The starting design is a 65-residue minibinder that lays two helices, and the loop between them, against a tetratricopeptide repeat protein from Gammaproteobacteria.

The target sequence, possibly a single domain of that protein, is: VEIAHFYCVLALQAMGSDDLDRVMSLLKRADAADKQCARVSIMFGRIYMAQNDYAKAAESLQRVLSQDKELVSETLPMLQECYTHLPE

The binder starts as: MSAKLLRHLLNNPDISPDARQEIVREAARSAGGVKPKSPEEYEAMSLDELRALGREYLREMEAQQ

Folding the sequences together gives this model.
């Protein structure tokens, strides 16, 4: 948990410098450190949505629903947006 | 919440029981004409009961469209 949070902070800092490859690498490390960290899954979702990759965004955001119920209300609008762009 | 989204979520076996409660609660608000249950009522429901209620709300949403 604490290690995953550390990598998330570093990823946020890398987003400020616009280094997407570094952001993705740090998020992958955060995910490896704690598979249950919903904030990591949300960050993947936001990045994939910004890239218009709604399939990968939805995959990432659905993980939140197994990780942290407190983030469900934040996540559902994002998932709905993803699915408006995806086929049945 | 759209019916398409609810259908996908109801088919996802990995969603935690607590998250299902929140999803079904939100589905009730979207189903129209359905009064959402209290959090305590959802907490008392079994997983099977939550799934059945979610499918009922999905049917209501589909009937509206």
């Amino acid at each position: 948990v604490e290690i995953a949070h550390f990598y998330c902070v570093l990823a946020l800092q890398a987003m400020g410098s616009d280094d997407l490859d570094r952001v993705m690498s740090l998020l992958k490390r955060a995910d490896a450190a704690d598979k249950q960290c919903a904030r990591v899954s949300i960050m993947f979702g936001r990045i994939y949505m910004a890239q218009n990759d709604y399939a990968k965004a939805a995959e990432s955001l659905q993980r939140v629903l197994s990780q942290d119920k407190e983030l469900v209300s934040e996540t559902l609008p994002m998932l709905q947006e993803c699915y408006t762009h995806l086929p049945e | 919440m759209s019916a398409k989204l609810l259908r996908h979520l109801l088919n996802n076996p990995d969603i935690s029981p607590d998250a299902r409660q929140e999803i079904v609660r939100e589905a009730a608000r979207s189903a129209g004409g359905v009064k959402p249950k209290s959090p305590e009522e959802y907490e008392a429901m079994s997983l099977d009961e939550l799934r059945a209620l979610g499918r009922e709300y999905l049917r209501e949403m589909e009937a509206q469209q």

On the binder's first helix, K4, L5 and H8 gather around the target's Y83. In the loop, N12 hydrogen-bonds to the target's Q62, while I15 and S16 meet its L65. The second helix runs past the target's K69, V72 and L76. Nothing here is measured: the structures are predicted, and each effect comes from comparing how a model rates the interfaces. Every candidate is built on the current lead, initially this design, and judged against it.

We begin with L5F/L9M, in the first helix. L5 nestles against the target's L79, Q80 and Y83, while L9 only grazes its L65 and L76. Computed binding goes down sharply, and the model cannot place the binder reliably. A rigid phenyl ring may fit poorly where leucine sat, though either edit could be responsible.

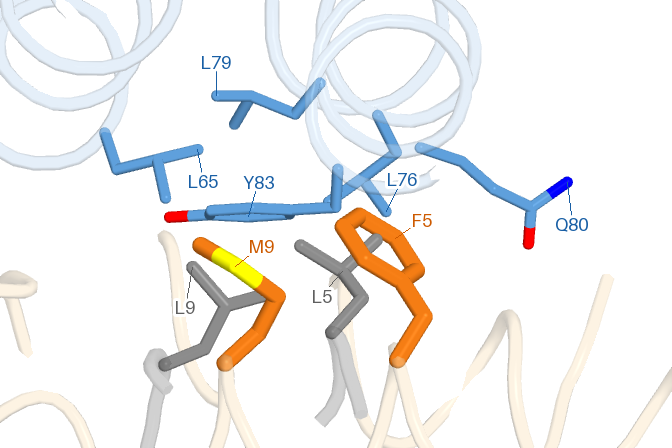
L5F/L9M near the target's L65, L76, L79, Q80 and Y83, with old side chains gray, new ones orange and target residues blue. Each close-up shows one of several predicted models, with close polar atoms joined by dashes; the description keeps to bonds found in a majority of the models.

Next comes K4R/H8M. Both original residues lean on the target's Y83, and K4 also touches its E88 and hydrogen-bonds to the backbone of Y83, L86 and P87. Predicted binding is essentially unchanged, so the lead stays. Arginine keeps the bonds to Y83 and L86, and methionine still covers Y83. A long, positive side chain seems to suit those backbone carbonyls.

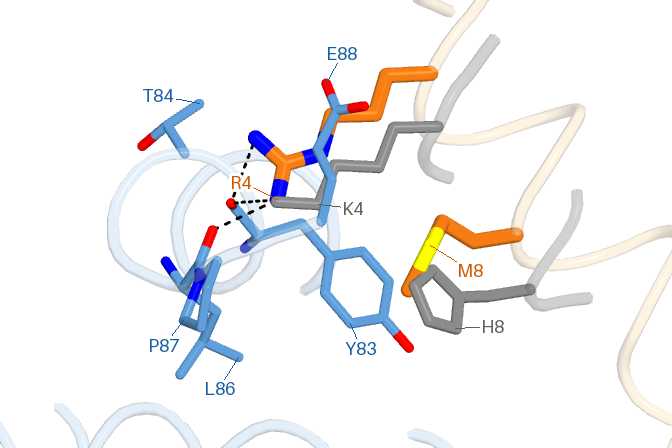
K4R/H8M beside the target's Y83, L86, P87 and E88.

H8F/L9F replaces the histidine on the target's Y83 and the lightly engaged leucine beside it. This candidate is far less likely to bind, by the model, and has no dependable pose. Adjacent phenyl rings may be too bulky here.

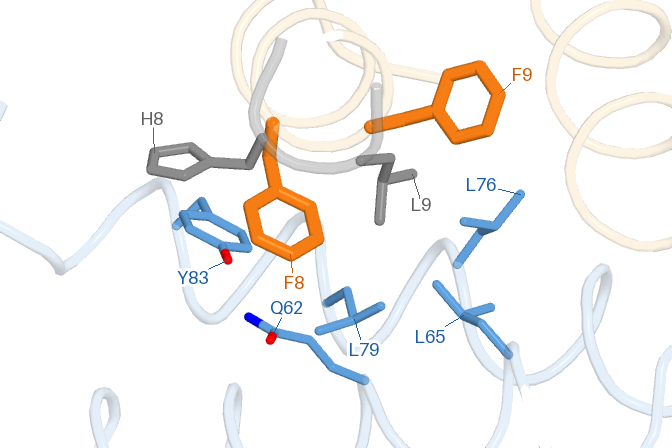
H8F/L9F among the target's Q62, L65, L76, L79 and Y83.

In S2A/I15K, we change a serine whose backbone bonds to the target's Q80 and a loop isoleucine resting on its L65. The pair is expected to hurt badly. No clear placement emerges. Alanine can make the same backbone bond, so suspicion falls on putting a charge against a leucine.

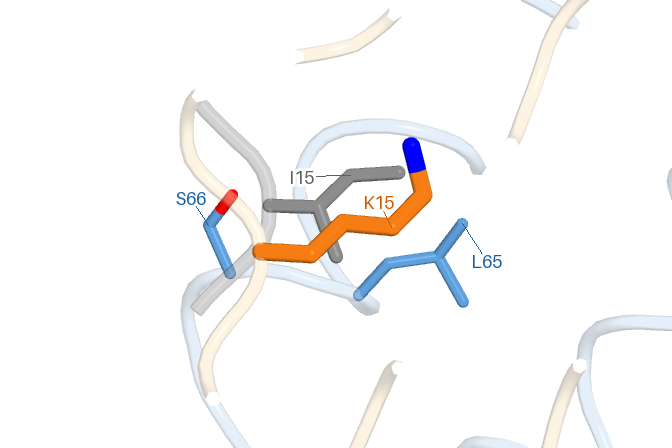
I15K next to the target's L65 and S66.

Now take L9Y/D14Y/E22Q. L9 skims the target's L65 and L76, D14 in the loop brushes its S66, and E22 in the second helix lies on its V72. The edits are predicted to weaken binding greatly, and the docking becomes uncertain. The tyrosines could crowd the interface, but we cannot separate them from E22Q.

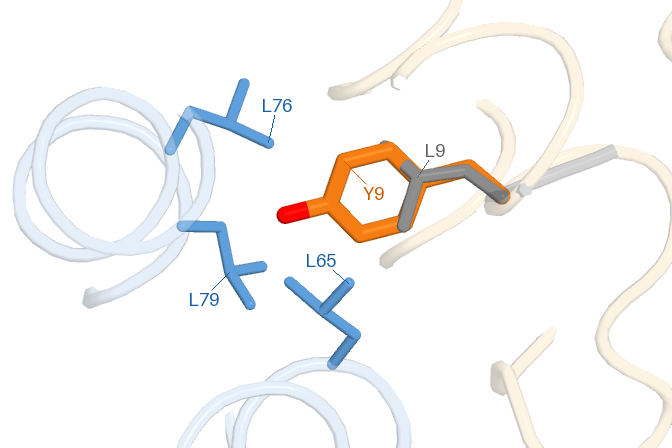
L9Y laid onto the earlier design's pose, by the target's L65, L76 and L79.

K4P/L5P/I15V alters the lysine and leucine at the target's Y83, along with the isoleucine on its L65. Computed binding plunges, and the model settles on no arrangement. Proline lacks a backbone NH, so two in a row probably distort the first helix, besides removing its contacting side chains.

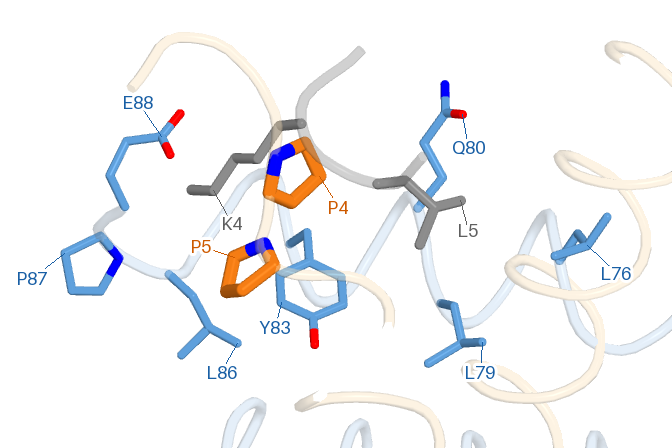
K4P/L5P laid onto the earlier design's pose, near the target's L79, Q80, Y83 and L86.

With S2L/K4S/E26V, the old residues touch the target's Q80, its Y83 to E88 stretch and its L76, respectively. A large loss of binding is predicted, with no trustworthy pose. Serine is probably too short to reach the backbone that lysine held, although the other edits may contribute.

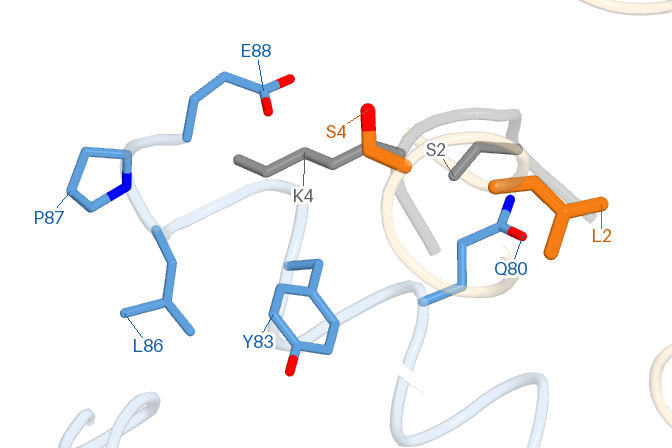
S2L/K4S laid onto the earlier design's pose, by the target's Q80, Y83, L86, P87 and E88.

K4E/L5A/D18E revisits the pair at the target's Y83 and adds the second-helix aspartate lying against its K69. This set is expected to hurt, and the binder's position is left in doubt. Glutamate at 4 cannot donate lysine's hydrogen bonds and may repel the target's E88, while alanine offers little nonpolar surface.

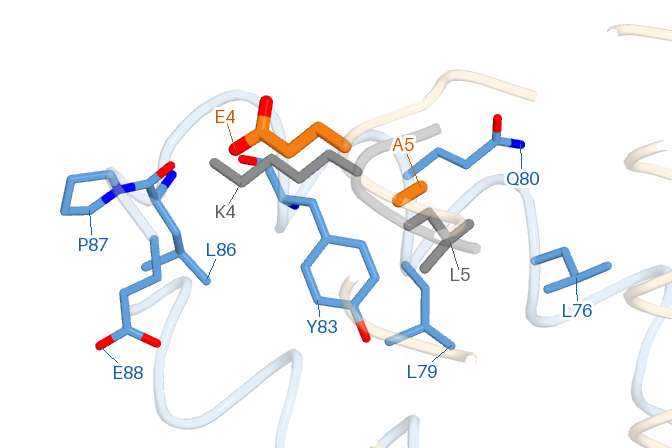
K4E/L5A facing the target's L79, Q80, Y83 and E88.

The candidate S2M/K4I/I15Y changes the residues at the target's Q80, at its backbone from Y83 to P87, and at its L65. By the model it is much less likely to bind, and no firm pose is found. Isoleucine's side chain cannot hydrogen-bond, and tyrosine may overfill the space at 15. The starting design is still the lead.

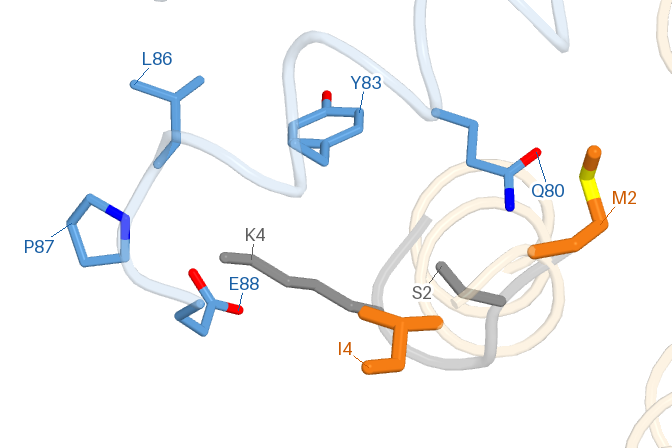
S2M/K4I near the target's Q80, Y83, L86, P87 and E88.

E22Q/E26R replaces two glutamates on the second helix, which lie on the target's V72 and L76. The pair is predicted to strengthen binding, and it becomes the current lead. Q22 keeps V72 and adds a hydrogen bond to the backbone of the target's K69. R26 stays on L76, though the binder's M1 lets go of it. An amide can donate a bond where a carboxylate cannot, and shedding negative charge may suit a surface with the target's E70 and E74 close in sequence. Neither edit can claim the gain alone.

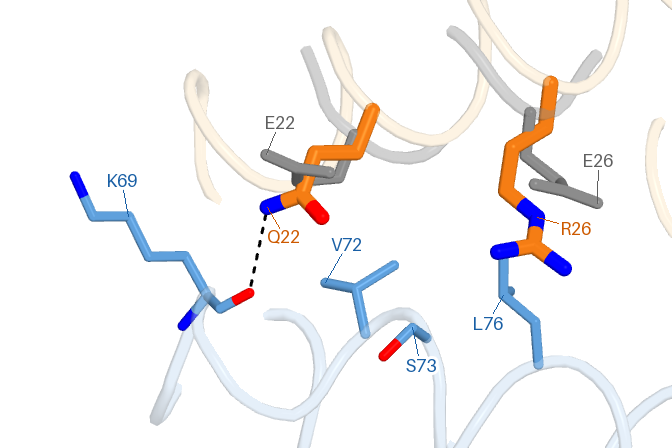
E22Q/E26R along the target's K69, V72, S73 and L76.

On this lead we try L5A/N12S/D14E. L5 sits against the target's L79, Q80 and Y83, N12 bonds to its Q62, and D14 hardly reaches its S66. Computed binding falls steeply, without a reliable placement. Shortening both 5 and 12 plausibly removes nonpolar packing and a hydrogen bond at once.

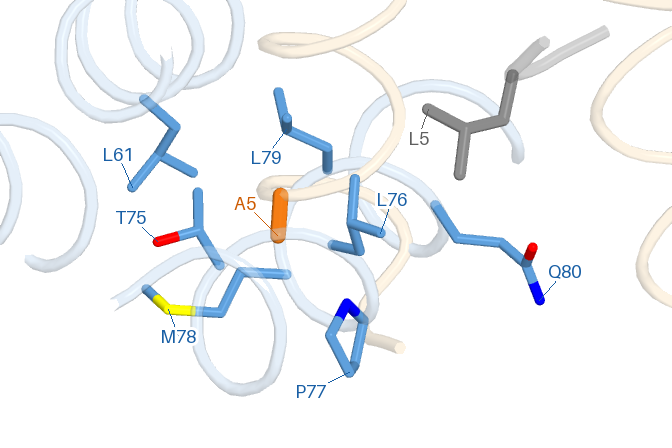
L5A laid onto the earlier design's pose, near the target's L76, L79 and Q80.

K4E/L5I/I15Y again changes the residues on the target's Y83 and L65. It is expected to hurt severely, and the pose is unresolved. Charge reversal at 4 is one suspect, but isoleucine also branches differently from leucine, and tyrosine is much larger than the residue it replaces.

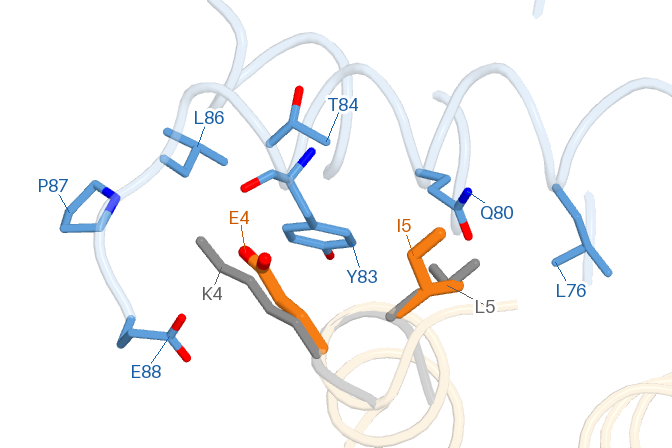
K4E/L5I laid onto the earlier design's pose, by the target's Q80, Y83, L86 and E88.

Here is D18E by itself. In the current lead, D18 touches the target's K69 and forms a salt bridge with it. Computed binding holds about level, and the edit is not kept. Glutamate retains the contact but loses the bridge, suggesting that this exposed ion pair contributes little.

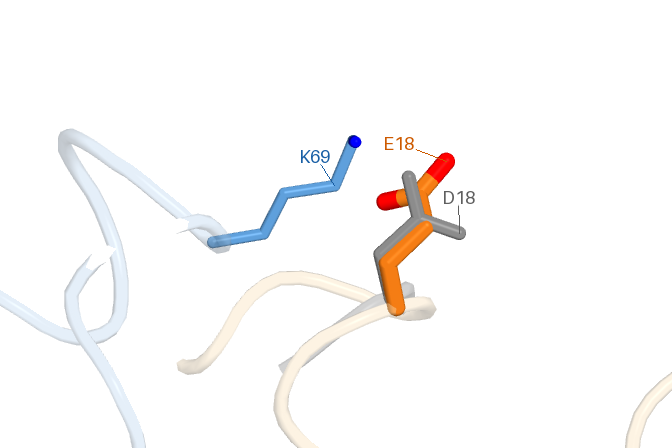
D18E beside the target's K69.

H8L/D14N swaps the histidine on the target's Y83 and the aspartate at the fringe of its S66. The prediction is much weaker binding. Yet L8 still lies on Y83 and N14 still grazes S66, so the contacts offer no explanation.

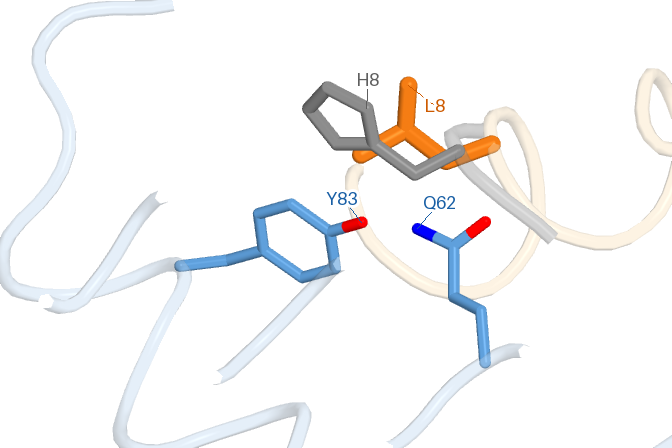
H8L with the target's Q62 and Y83.

R20L changes a second-helix arginine that has no lasting contact with the target. Computed binding goes up, and we carry the edit forward. Leucine makes no steady contact either, but the binder's L9 now settles on the target's L76, while S2 loses its bond to the target's Q80. The effect is presumably indirect, perhaps a shift in how the binder's helices sit together.

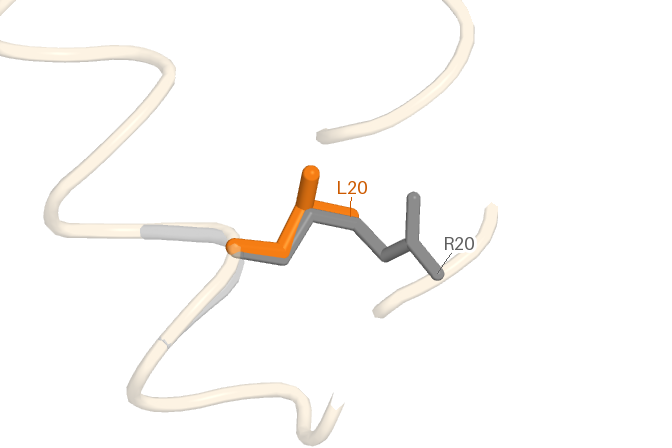
R20L, with no target residue close enough to be drawn.

We return to D18E on the new lead, where the aspartate still forms its salt bridge to the target's K69. Predicted binding scarcely moves, and the lead stands. E18 touches K69 without the bridge, and the binder's S2 regains its bond to the target's Q80. Either acid seems acceptable.

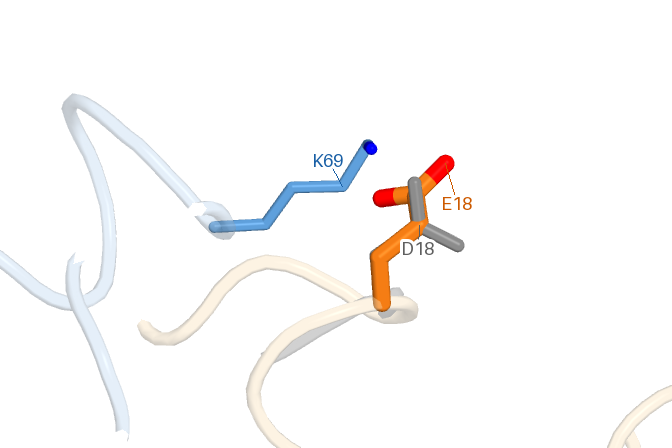
D18E against the target's K69.

D18E/D48E/L53A combines that edit at the target's K69 with two in the binder's fourth helix, where neither residue steadily touches the target. This candidate is more likely to bind, by the model, and takes over as the current lead. Its contacts change just as they did with D18E alone, so they do not explain the gain. The distant edits probably matter, singly or in combination, perhaps through the binder's fold.

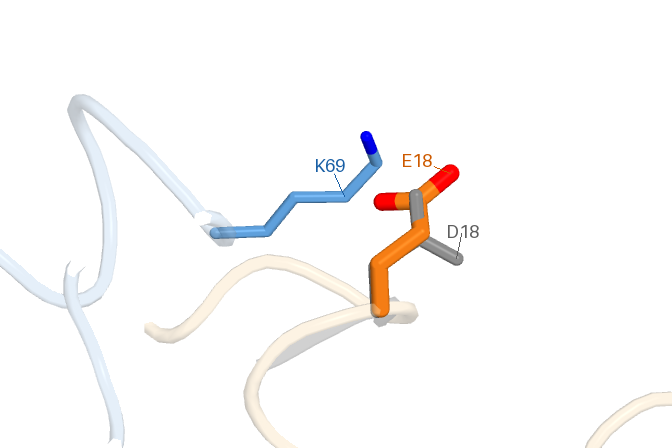
D18E, from the three-edit candidate, at the target's K69.

Q22W replaces the glutamine that lies on the target's V72 and bonds to the backbone of its K69. The edit is predicted to weaken binding drastically and is dropped. Tryptophan spreads over the target's V72, S73 and L76 but gives up the K69 bond. The binder's H8 and N12 gain bonds at the target's Q62, while S2 loses Q80, I23 loses L76 and R26 loses S73. The big ring seems to displace its neighbors, so wider contact need not mean a better fit.

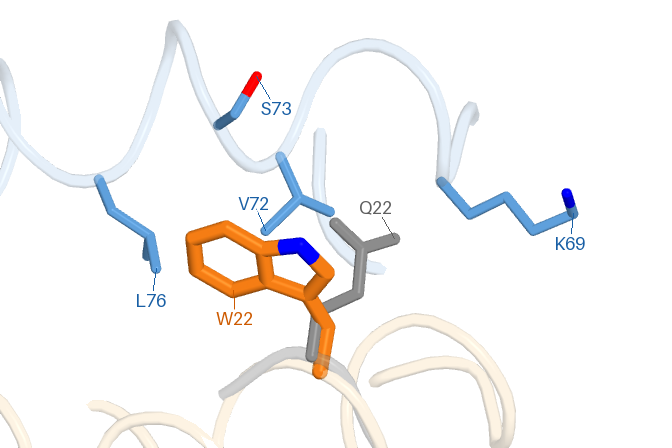
Q22W over the target's K69, V72, S73 and L76.

Q22E/R26Q changes that same glutamine and the arginine lying across the target's S73 and L76. Computed binding drops a long way, and the lead is unchanged. E22 stays on the target's V72 without the K69 backbone bond, and Q26 only brushes S73 and L76. This fits a need for a donor at 22 and a long side chain at 26, though the pair also shifts the charge toward negative.

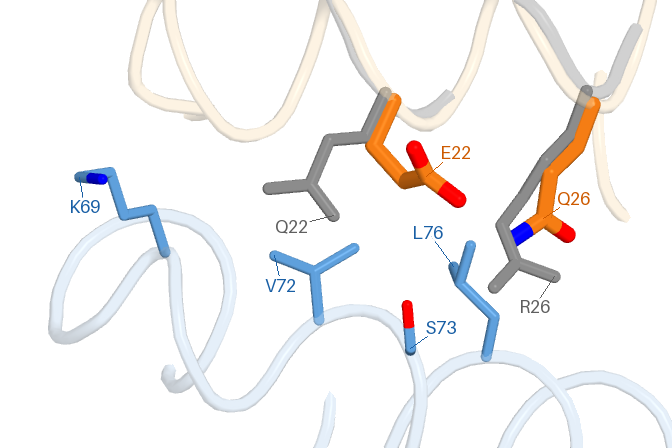
Q22E/R26Q along the target's K69, V72, S73 and L76.

The best design overall carries D18E/R20L/E22Q/E26R/D48E/L53A. It is predicted to bind far more strongly than the start, and the model is confident about its interface.

Its sequence is: MSAKLLRHLLNNPDISPEALQQIVRRAARSAGGVKPKSPEEYEAMSLEELRAAGREYLREMEAQQ

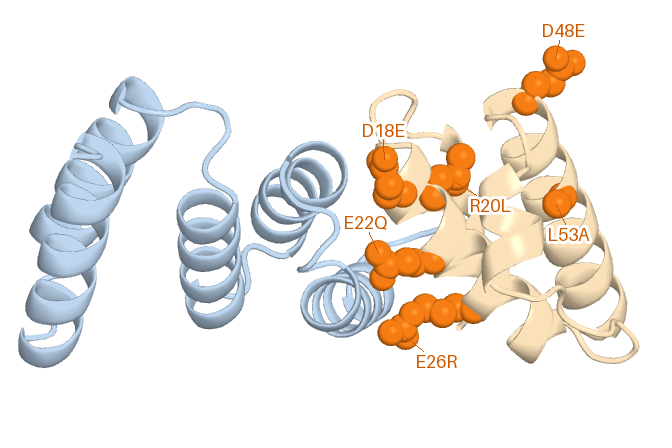
The whole final complex, with the target pale blue, the binder pale orange and the side chains that differ from the start as orange spheres.

So what does this target want? The predictions favor a nonpolar core, with the binder's L5 against the target's L79, Q80 and Y83, L9 and I23 on its L76, and I15 and A19 on its L65. Every candidate that altered 5, 9 or 15 fared worse, though always with other edits present.

Around that core, they favor hydrogen bonds to the target's backbone: lysine or arginine at 4 reaching Y83 and L86, S16 pairing with L65, and glutamine at 22 reaching K69. The binder's N12 holds the target's Q62, histidine or methionine at 8 covers its Y83, and arginine at 26 spans its S73 and L76. Position 18 takes either acid, and positions off the interface, such as 20, are worth exploring.

The predictions argue most directly against tryptophan at 22. From combined edits, they also caution against acids at 4, 22 and 26, aromatic rings at 5, 9 and 15, proline in the first helix, and shortening the side chains at 4 and 5.